# Fitting an antibody Fv to a mixed polar and aromatic surface

A site that sets charged helical side chains beside aromatic and sulfur-containing residues poses two chemical problems at once. A binder has to offer partners to the charges and also cover the nonpolar surface without burying an unpaired polar group. The target here, a bacterial VRR-NUC domain-containing protein, presented such a site. All structures and binding effects below were predicted by computation, and none is an experimental finding.

Target sequence: MGIKKQPEYELQKAICRYLDVQYPRAIYLSDTVASVKLKIPQQMRNKAIQKSGVKIPDLLILEPRGAFSGLFIELKVDTPFKKNGELKAGDHLAGQMQTIKDLKQRGYYSCFSWGFEMTRTLIDRYFALADKN

Starting Fv: VH: DVQLQESGPSLVKPSQTLSLTCSVTGDSVSKRLSSWIRKFPGNRLEYMGYVRPDGSTYYNPSLKSRISITRDTSKNQYYLDLNSVTTEDTATYYCANNFGEYWGQGTLVTVSA VL: DIVLTQSPATLSVTPGNSVSLSCRASQSVQDLLHWYQQKSHESPRLLIKAATIRASGIPSRFSGSGSGTDFTLSINSVETEDFGMYFCQQDVQVNVTFGGGTKLEIK

Binder residues are marked HC (heavy chain) or LC (light chain) and numbered sequentially along each chain, without an antibody numbering scheme. Unmarked residues belong to the target.

In the starting model, the heavy chain and CDR-L3 lay along the helical stretch from E117 to A128. CDR-L1 reached loop residue F81, strand residues C111, F112 and W114, and helix residues K104 and L122. Each variant was built on, and compared with, the best design up to that point, called the reference.

## CDR-H2 and the surrounding loops

Compared with the reference, the binder carrying LC V96P showed essentially no change in predicted affinity. Neither valine nor proline kept a lasting contact with the target from this CDR-L3 position. Proline restricts the backbone, but the loop apparently tolerated it. The mutation was not kept.

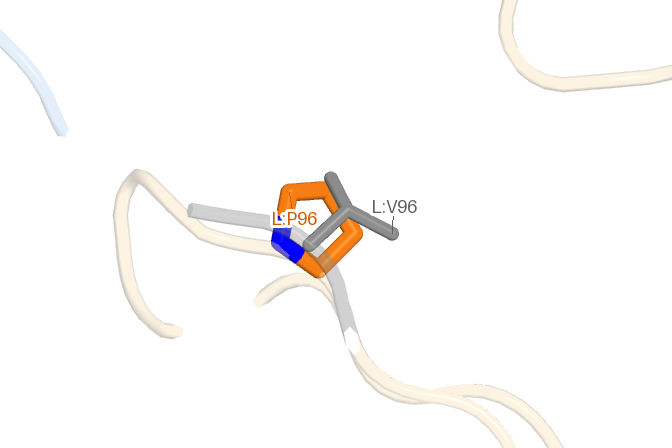
LC V96P, with no target residue near enough to draw; close-ups show the old side chain in gray, the new one in orange and target residues in blue. Throughout, dashed lines are the polar contacts of just the one model drawn; a bond that most other predictions lack is treated as absent in the text.

With HC R52W, predicted binding weakened. The arginine had formed a salt bridge with E117 and rested against R120, despite their like charges. The variant could not be placed reliably on the target, so its contacts are unknown. Tryptophan cannot replace the ionic link to E117, and its rigid ring may have suited this charged patch poorly. The arginine stayed.

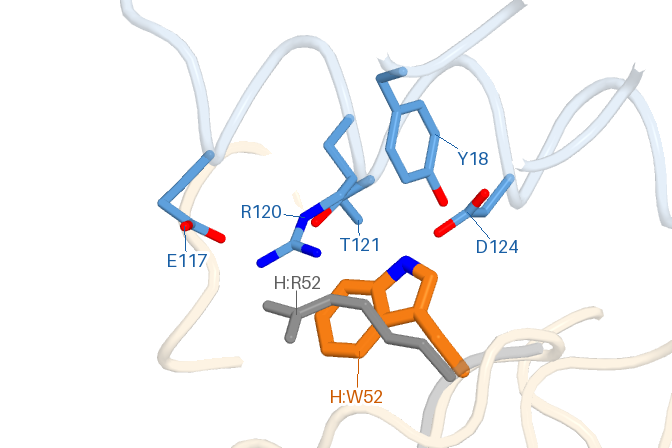
HC R52W laid onto the earlier design's pose, with target Y18, E117, R120, T121 and D124.

The HC S34W variant was expected to bind about as well as the reference. Neither side chain engaged the target consistently. Elsewhere, HC L33 and HC R52 gained contacts with D124 and HC D54 reached Q22, while HC F99 lost T121 and LC V92 lost W114. These shifts may have offset one another, and the serine was retained.

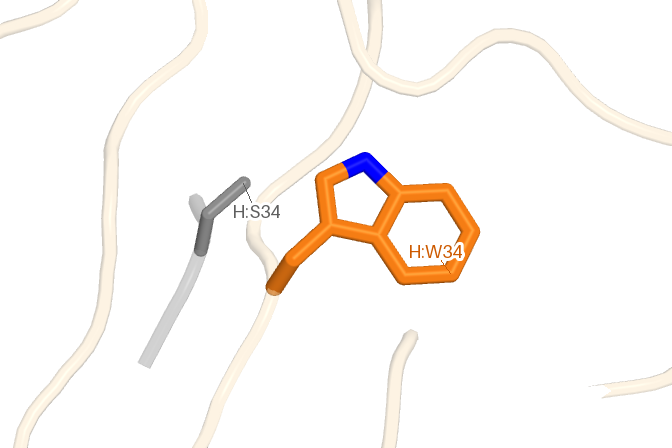
HC S34W, with no target residue near enough to draw.

When HC S56P and LC D91N were introduced together, the modelled interaction suffered. HC S56 had hydrogen-bonded to R120, and LC D91 had formed a salt bridge with R125. Proline has no hydroxyl and asparagine has no charge, so either mutation could have deprived a target arginine of a partner. No dependable complex emerged, and the two effects could not be separated. Both were dropped.

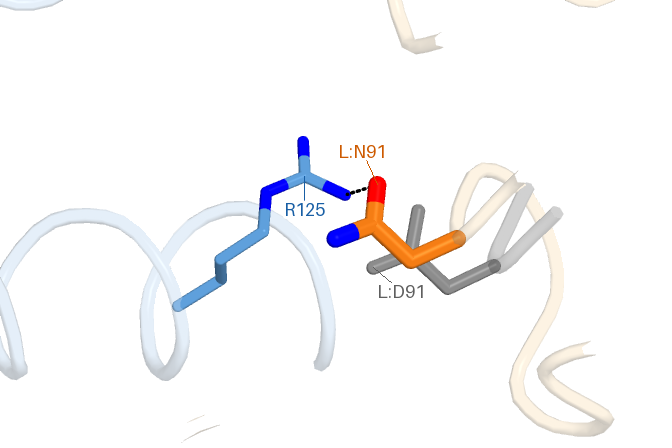
LC D91N, with target R125.

HC S56R, tested alone, was predicted to be detrimental. It replaced the hydroxyl that had bonded to R120 with a long, positive side chain, and the binder's placement again became uncertain. Repulsion from R120 may have contributed, although the simplest inference covering both proline and arginine is that a small hydrogen-bonding group suited this position. The starting design remained the reference.

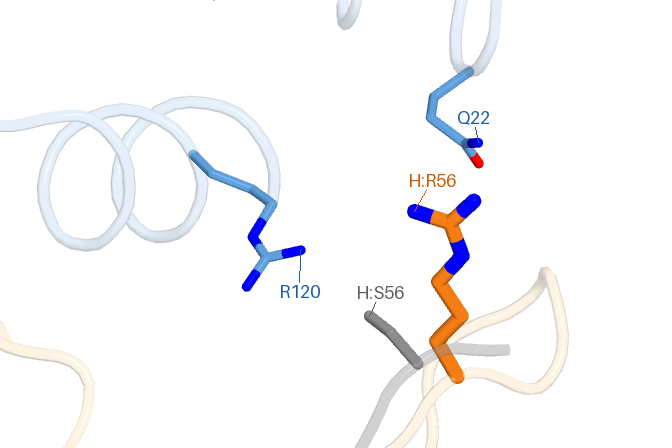
HC S56R, with target Q22 and R120.

## CDR-H3 and CDR-L1

HC F99G reinforced the predicted interaction. The CDR-H3 phenylalanine had leaned on T121 and R125, whereas the glycine made no persistent contact. The binder shifted on the target, so that HC L33 settled against D124 and R125 and HC R32 hydrogen-bonded to the backbone of F127. The ring may have been holding CDR-H1 away from the helix, a reminder that a side chain can touch the target and still hinder the overall fit. This variant became the reference.

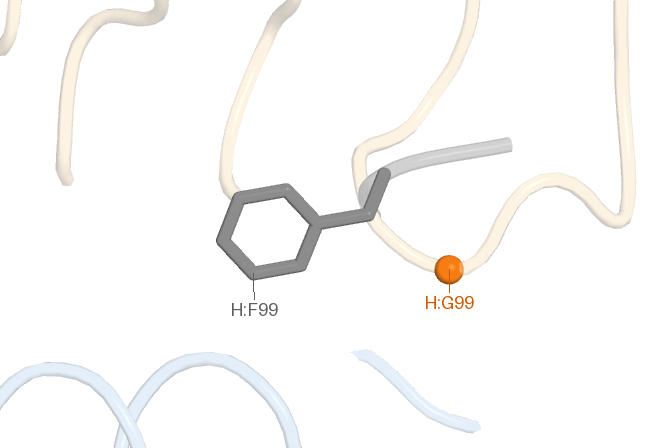
HC F99G, with the old binder laid onto the new pose and no target residue near enough to draw.

Relative to that reference, the binder carrying LC L32F showed a large gain in predicted affinity. In the shifted pose, the leucine had contacted Y109. Phenylalanine kept that contact and extended to C111 and L122, so its broad, flat ring probably covered this largely nonpolar patch more completely.

Beyond the patch, LC Q93 came to lie against W114 and M118, and HC S56 regained its hydrogen bond to R120. The bond from HC R32 to F127 and a contact between LC A50 and Y109 were lost. The mutation was carried forward with HC F99G.

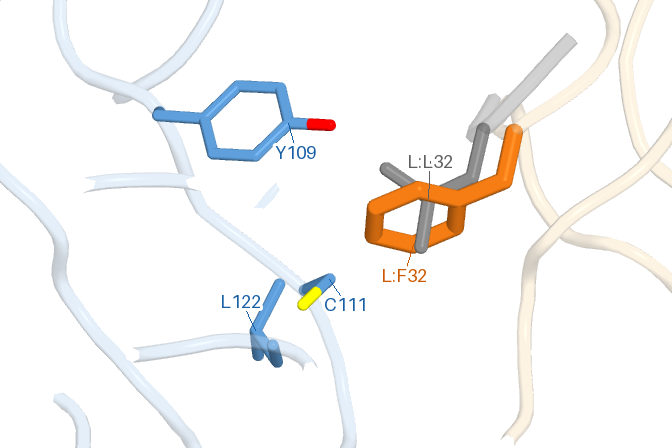
LC L32F, with target Y109, C111 and L122.

## CDR-L3 and CDR-H1 along the helix

With LC D91S and LC N95L, predicted binding weakened sharply. The aspartate had held R125 through a salt bridge, close packing and a backbone hydrogen bond, and serine preserved only the backbone bond. LC position 95 had no regular target contact before or after. HC Y50 gained a hydrogen bond to T121, but HC R52 lost its own, HC S56 released R120, and LC Q93 left W114.

Both variants that neutralized LC D91 thus fared worse, which suggests that its charge mattered, although each carried a second mutation. The reference was unchanged.

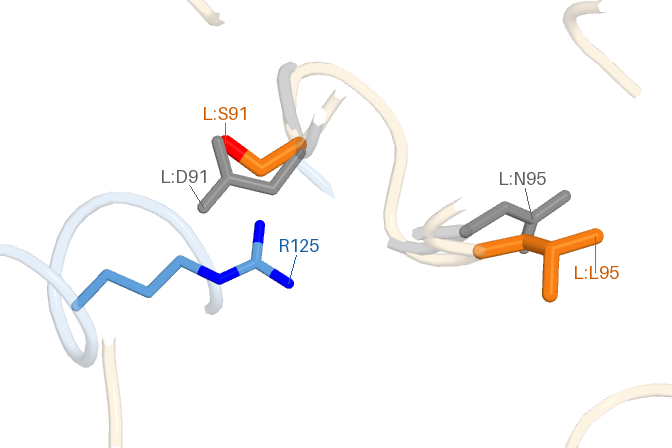
LC D91S and LC N95L, with target R125.

The variant combining HC K31R and LC V92N was predicted to bind more tightly than the reference. The lysine had made no sustained contact, while the arginine just grazed A128 and D131. LC V92 had only brushed M118, and the asparagine brushed W114 as well. Such faint contacts do not explain the gain, and neither mutation can be credited alone. Both entered the new reference.

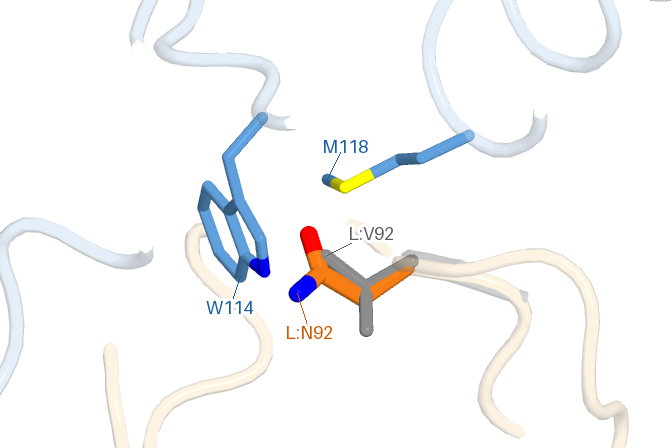
LC V92N, with target W114 and M118.

For the variant with HC L33K and HC D54G, the computed interaction suffered badly. HC L33 had lain against D124 and R125, and HC D54 had formed a salt bridge with R120. No trustworthy binding geometry was obtained. Glycine removed the counter-charge to R120, while lysine, though a possible partner for D124, may have fitted less well than a compact leucine beside the positive R125. Either could have been responsible, and neither was kept.

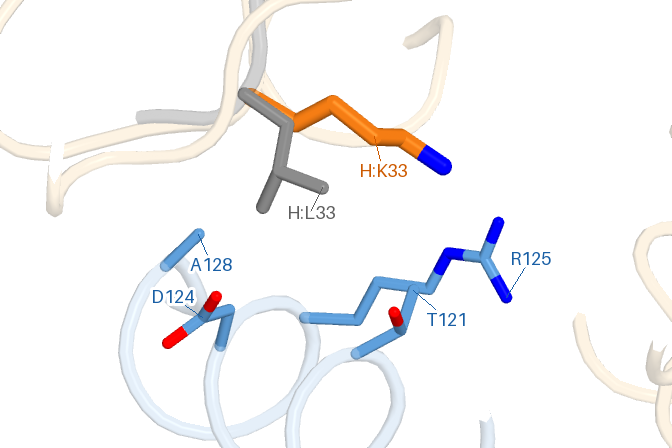
HC L33K laid onto the earlier design's pose, with target T121, D124, R125 and A128.

LC Q93G was judged strongly detrimental to predicted binding. The glutamine had rested on W114 and M118 while its backbone hydrogen-bonded to R125. Glycine gave up that packing, and the backbone bond moved to T121. LC Q30 picked up W114 and LC F32 picked up M118, but LC V94 lost E117 and HC P53 lost D124. Glutamine is polar at its tip, yet its methylene groups can cover nonpolar surface, and it may also have steadied the loop. It was retained.

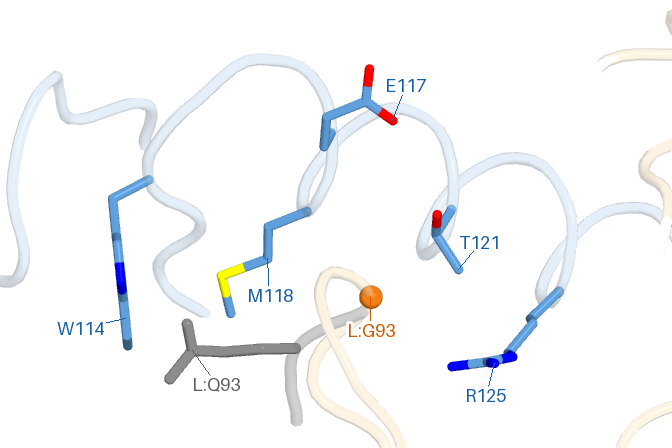
LC Q93G, with target W114, E117, M118, T121 and R125.

## The CDR1 loops and their neighbours

Together, LC D31S and LC F32Y severely undermined the modelled interaction. The salt bridge from LC D31 to K104 became a hydrogen bond from serine. Tyrosine contacted Y109, C111 and L122 just as phenylalanine had, and HC R32 regained its bond to the F127 backbone. The cost could have come from the lost charge pair, from desolvating a hydroxyl at a nonpolar patch, or from both. The pair was discarded.

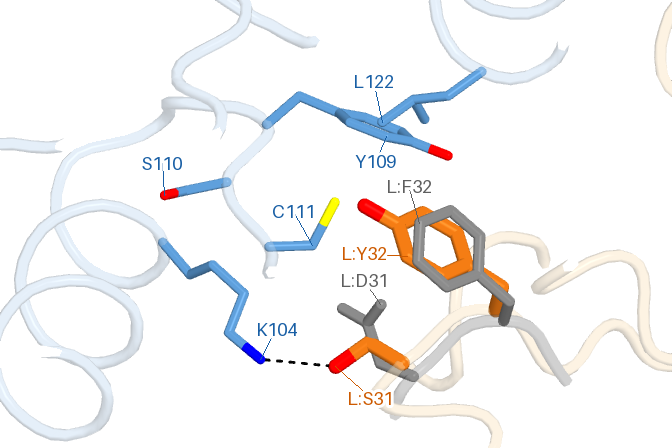
LC F32Y and LC D31S, with target K104, Y109, S110, C111 and L122.

Against the same reference, the binder carrying HC L33Y and LC V96W showed a large loss of predicted affinity. Where leucine had contacted D124 and R125, tyrosine lay against T121 and D124 and hydrogen-bonded to both. The tryptophan only skimmed T121 and R125, much as valine had skimmed R125.

Meanwhile, HC R52 lost its hydrogen bond to T121, LC D91 lost its backbone bond to R125, and LC Q93 left M118. One or both larger rings may have crowded the helix, so that the new hydrogen bonds came at the expense of established contacts. Neither mutation was adopted.

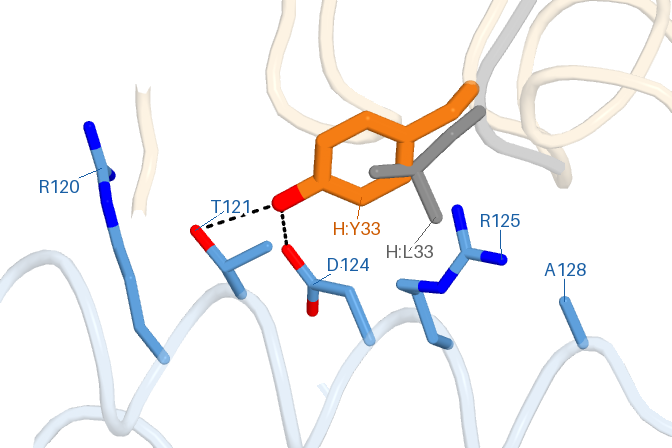
HC L33Y, with target R120, T121, D124, R125 and A128.

With LC Q30Y, predicted binding fell steeply. The glutamine had nestled against F81 and F112 and hydrogen-bonded to the F112 backbone. Aromatic neighbours might seem to invite tyrosine, but the variant yielded no convincing bound arrangement. A bulky ring probably could not reproduce the slim amide's approach to the strand backbone. The glutamine was kept.

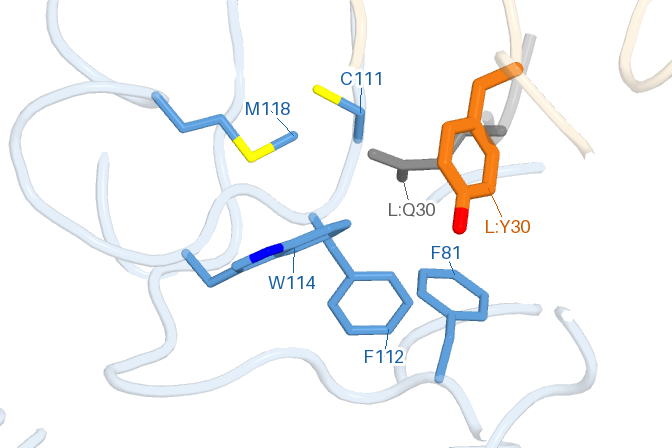
LC Q30Y, with target F81, C111, F112, W114 and M118.

## What the target wants from a binder

The best design overall carried HC K31R, HC F99G, LC L32F and LC V92N. It was predicted to bind far better than the starting Fv, and its interface was modelled with confidence.

Final Fv: VH: DVQLQESGPSLVKPSQTLSLTCSVTGDSVSRRLSSWIRKFPGNRLEYMGYVRPDGSTYYNPSLKSRISITRDTSKNQYYLDLNSVTTEDTATYYCANNGGEYWGQGTLVTVSA VL: DIVLTQSPATLSVTPGNSVSLSCRASQSVQDFLHWYQQKSHESPRLLIKAATIRASGIPSRFSGSGSGTDFTLSINSVETEDFGMYFCQQDNQVNVTFGGGTKLEIK

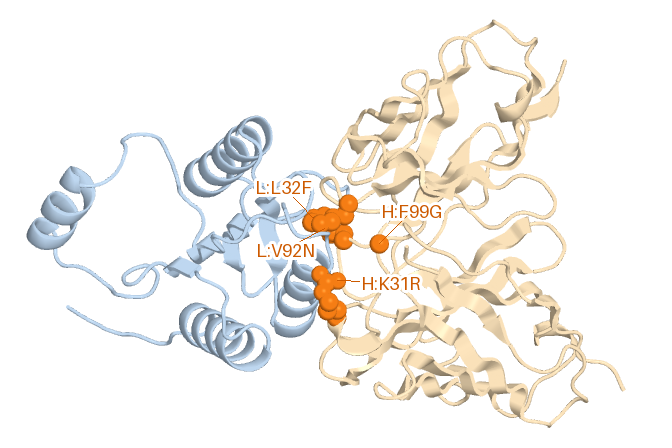
The final complex, with the target in pale blue, the binder in pale orange and side chains that differ from the start as orange spheres.

On the strand side, the predictions favored phenylalanine at LC 32 to cover Y109, C111 and L122. They also favored glutamine at LC 30 for F81 and the F112 backbone, and at LC 93 for W114 and M118. Along the helix, they favored arginine at HC 52 opposite E117, a small hydroxyl at HC 56 beside R120, and glycine over phenylalanine at HC 99, apparently to let CDR-H1 approach.

Other preferences are less certain because they came from paired mutations. These were aspartates at HC 54, LC 91 and LC 31, facing R120, R125 and K104 respectively, leucine at HC 33 against D124 and R125, and the combination of HC R31 with LC N92.

The predictions argued against removing these charge partners, stripping the side chain from LC 93, or adding positive charge at HC 56. They also disfavored aromatic rings at HC 52 and LC 30, where a flexible polar side chain already met its partner. Added aromatic bulk was rewarded only at the nonpolar patch facing LC 32.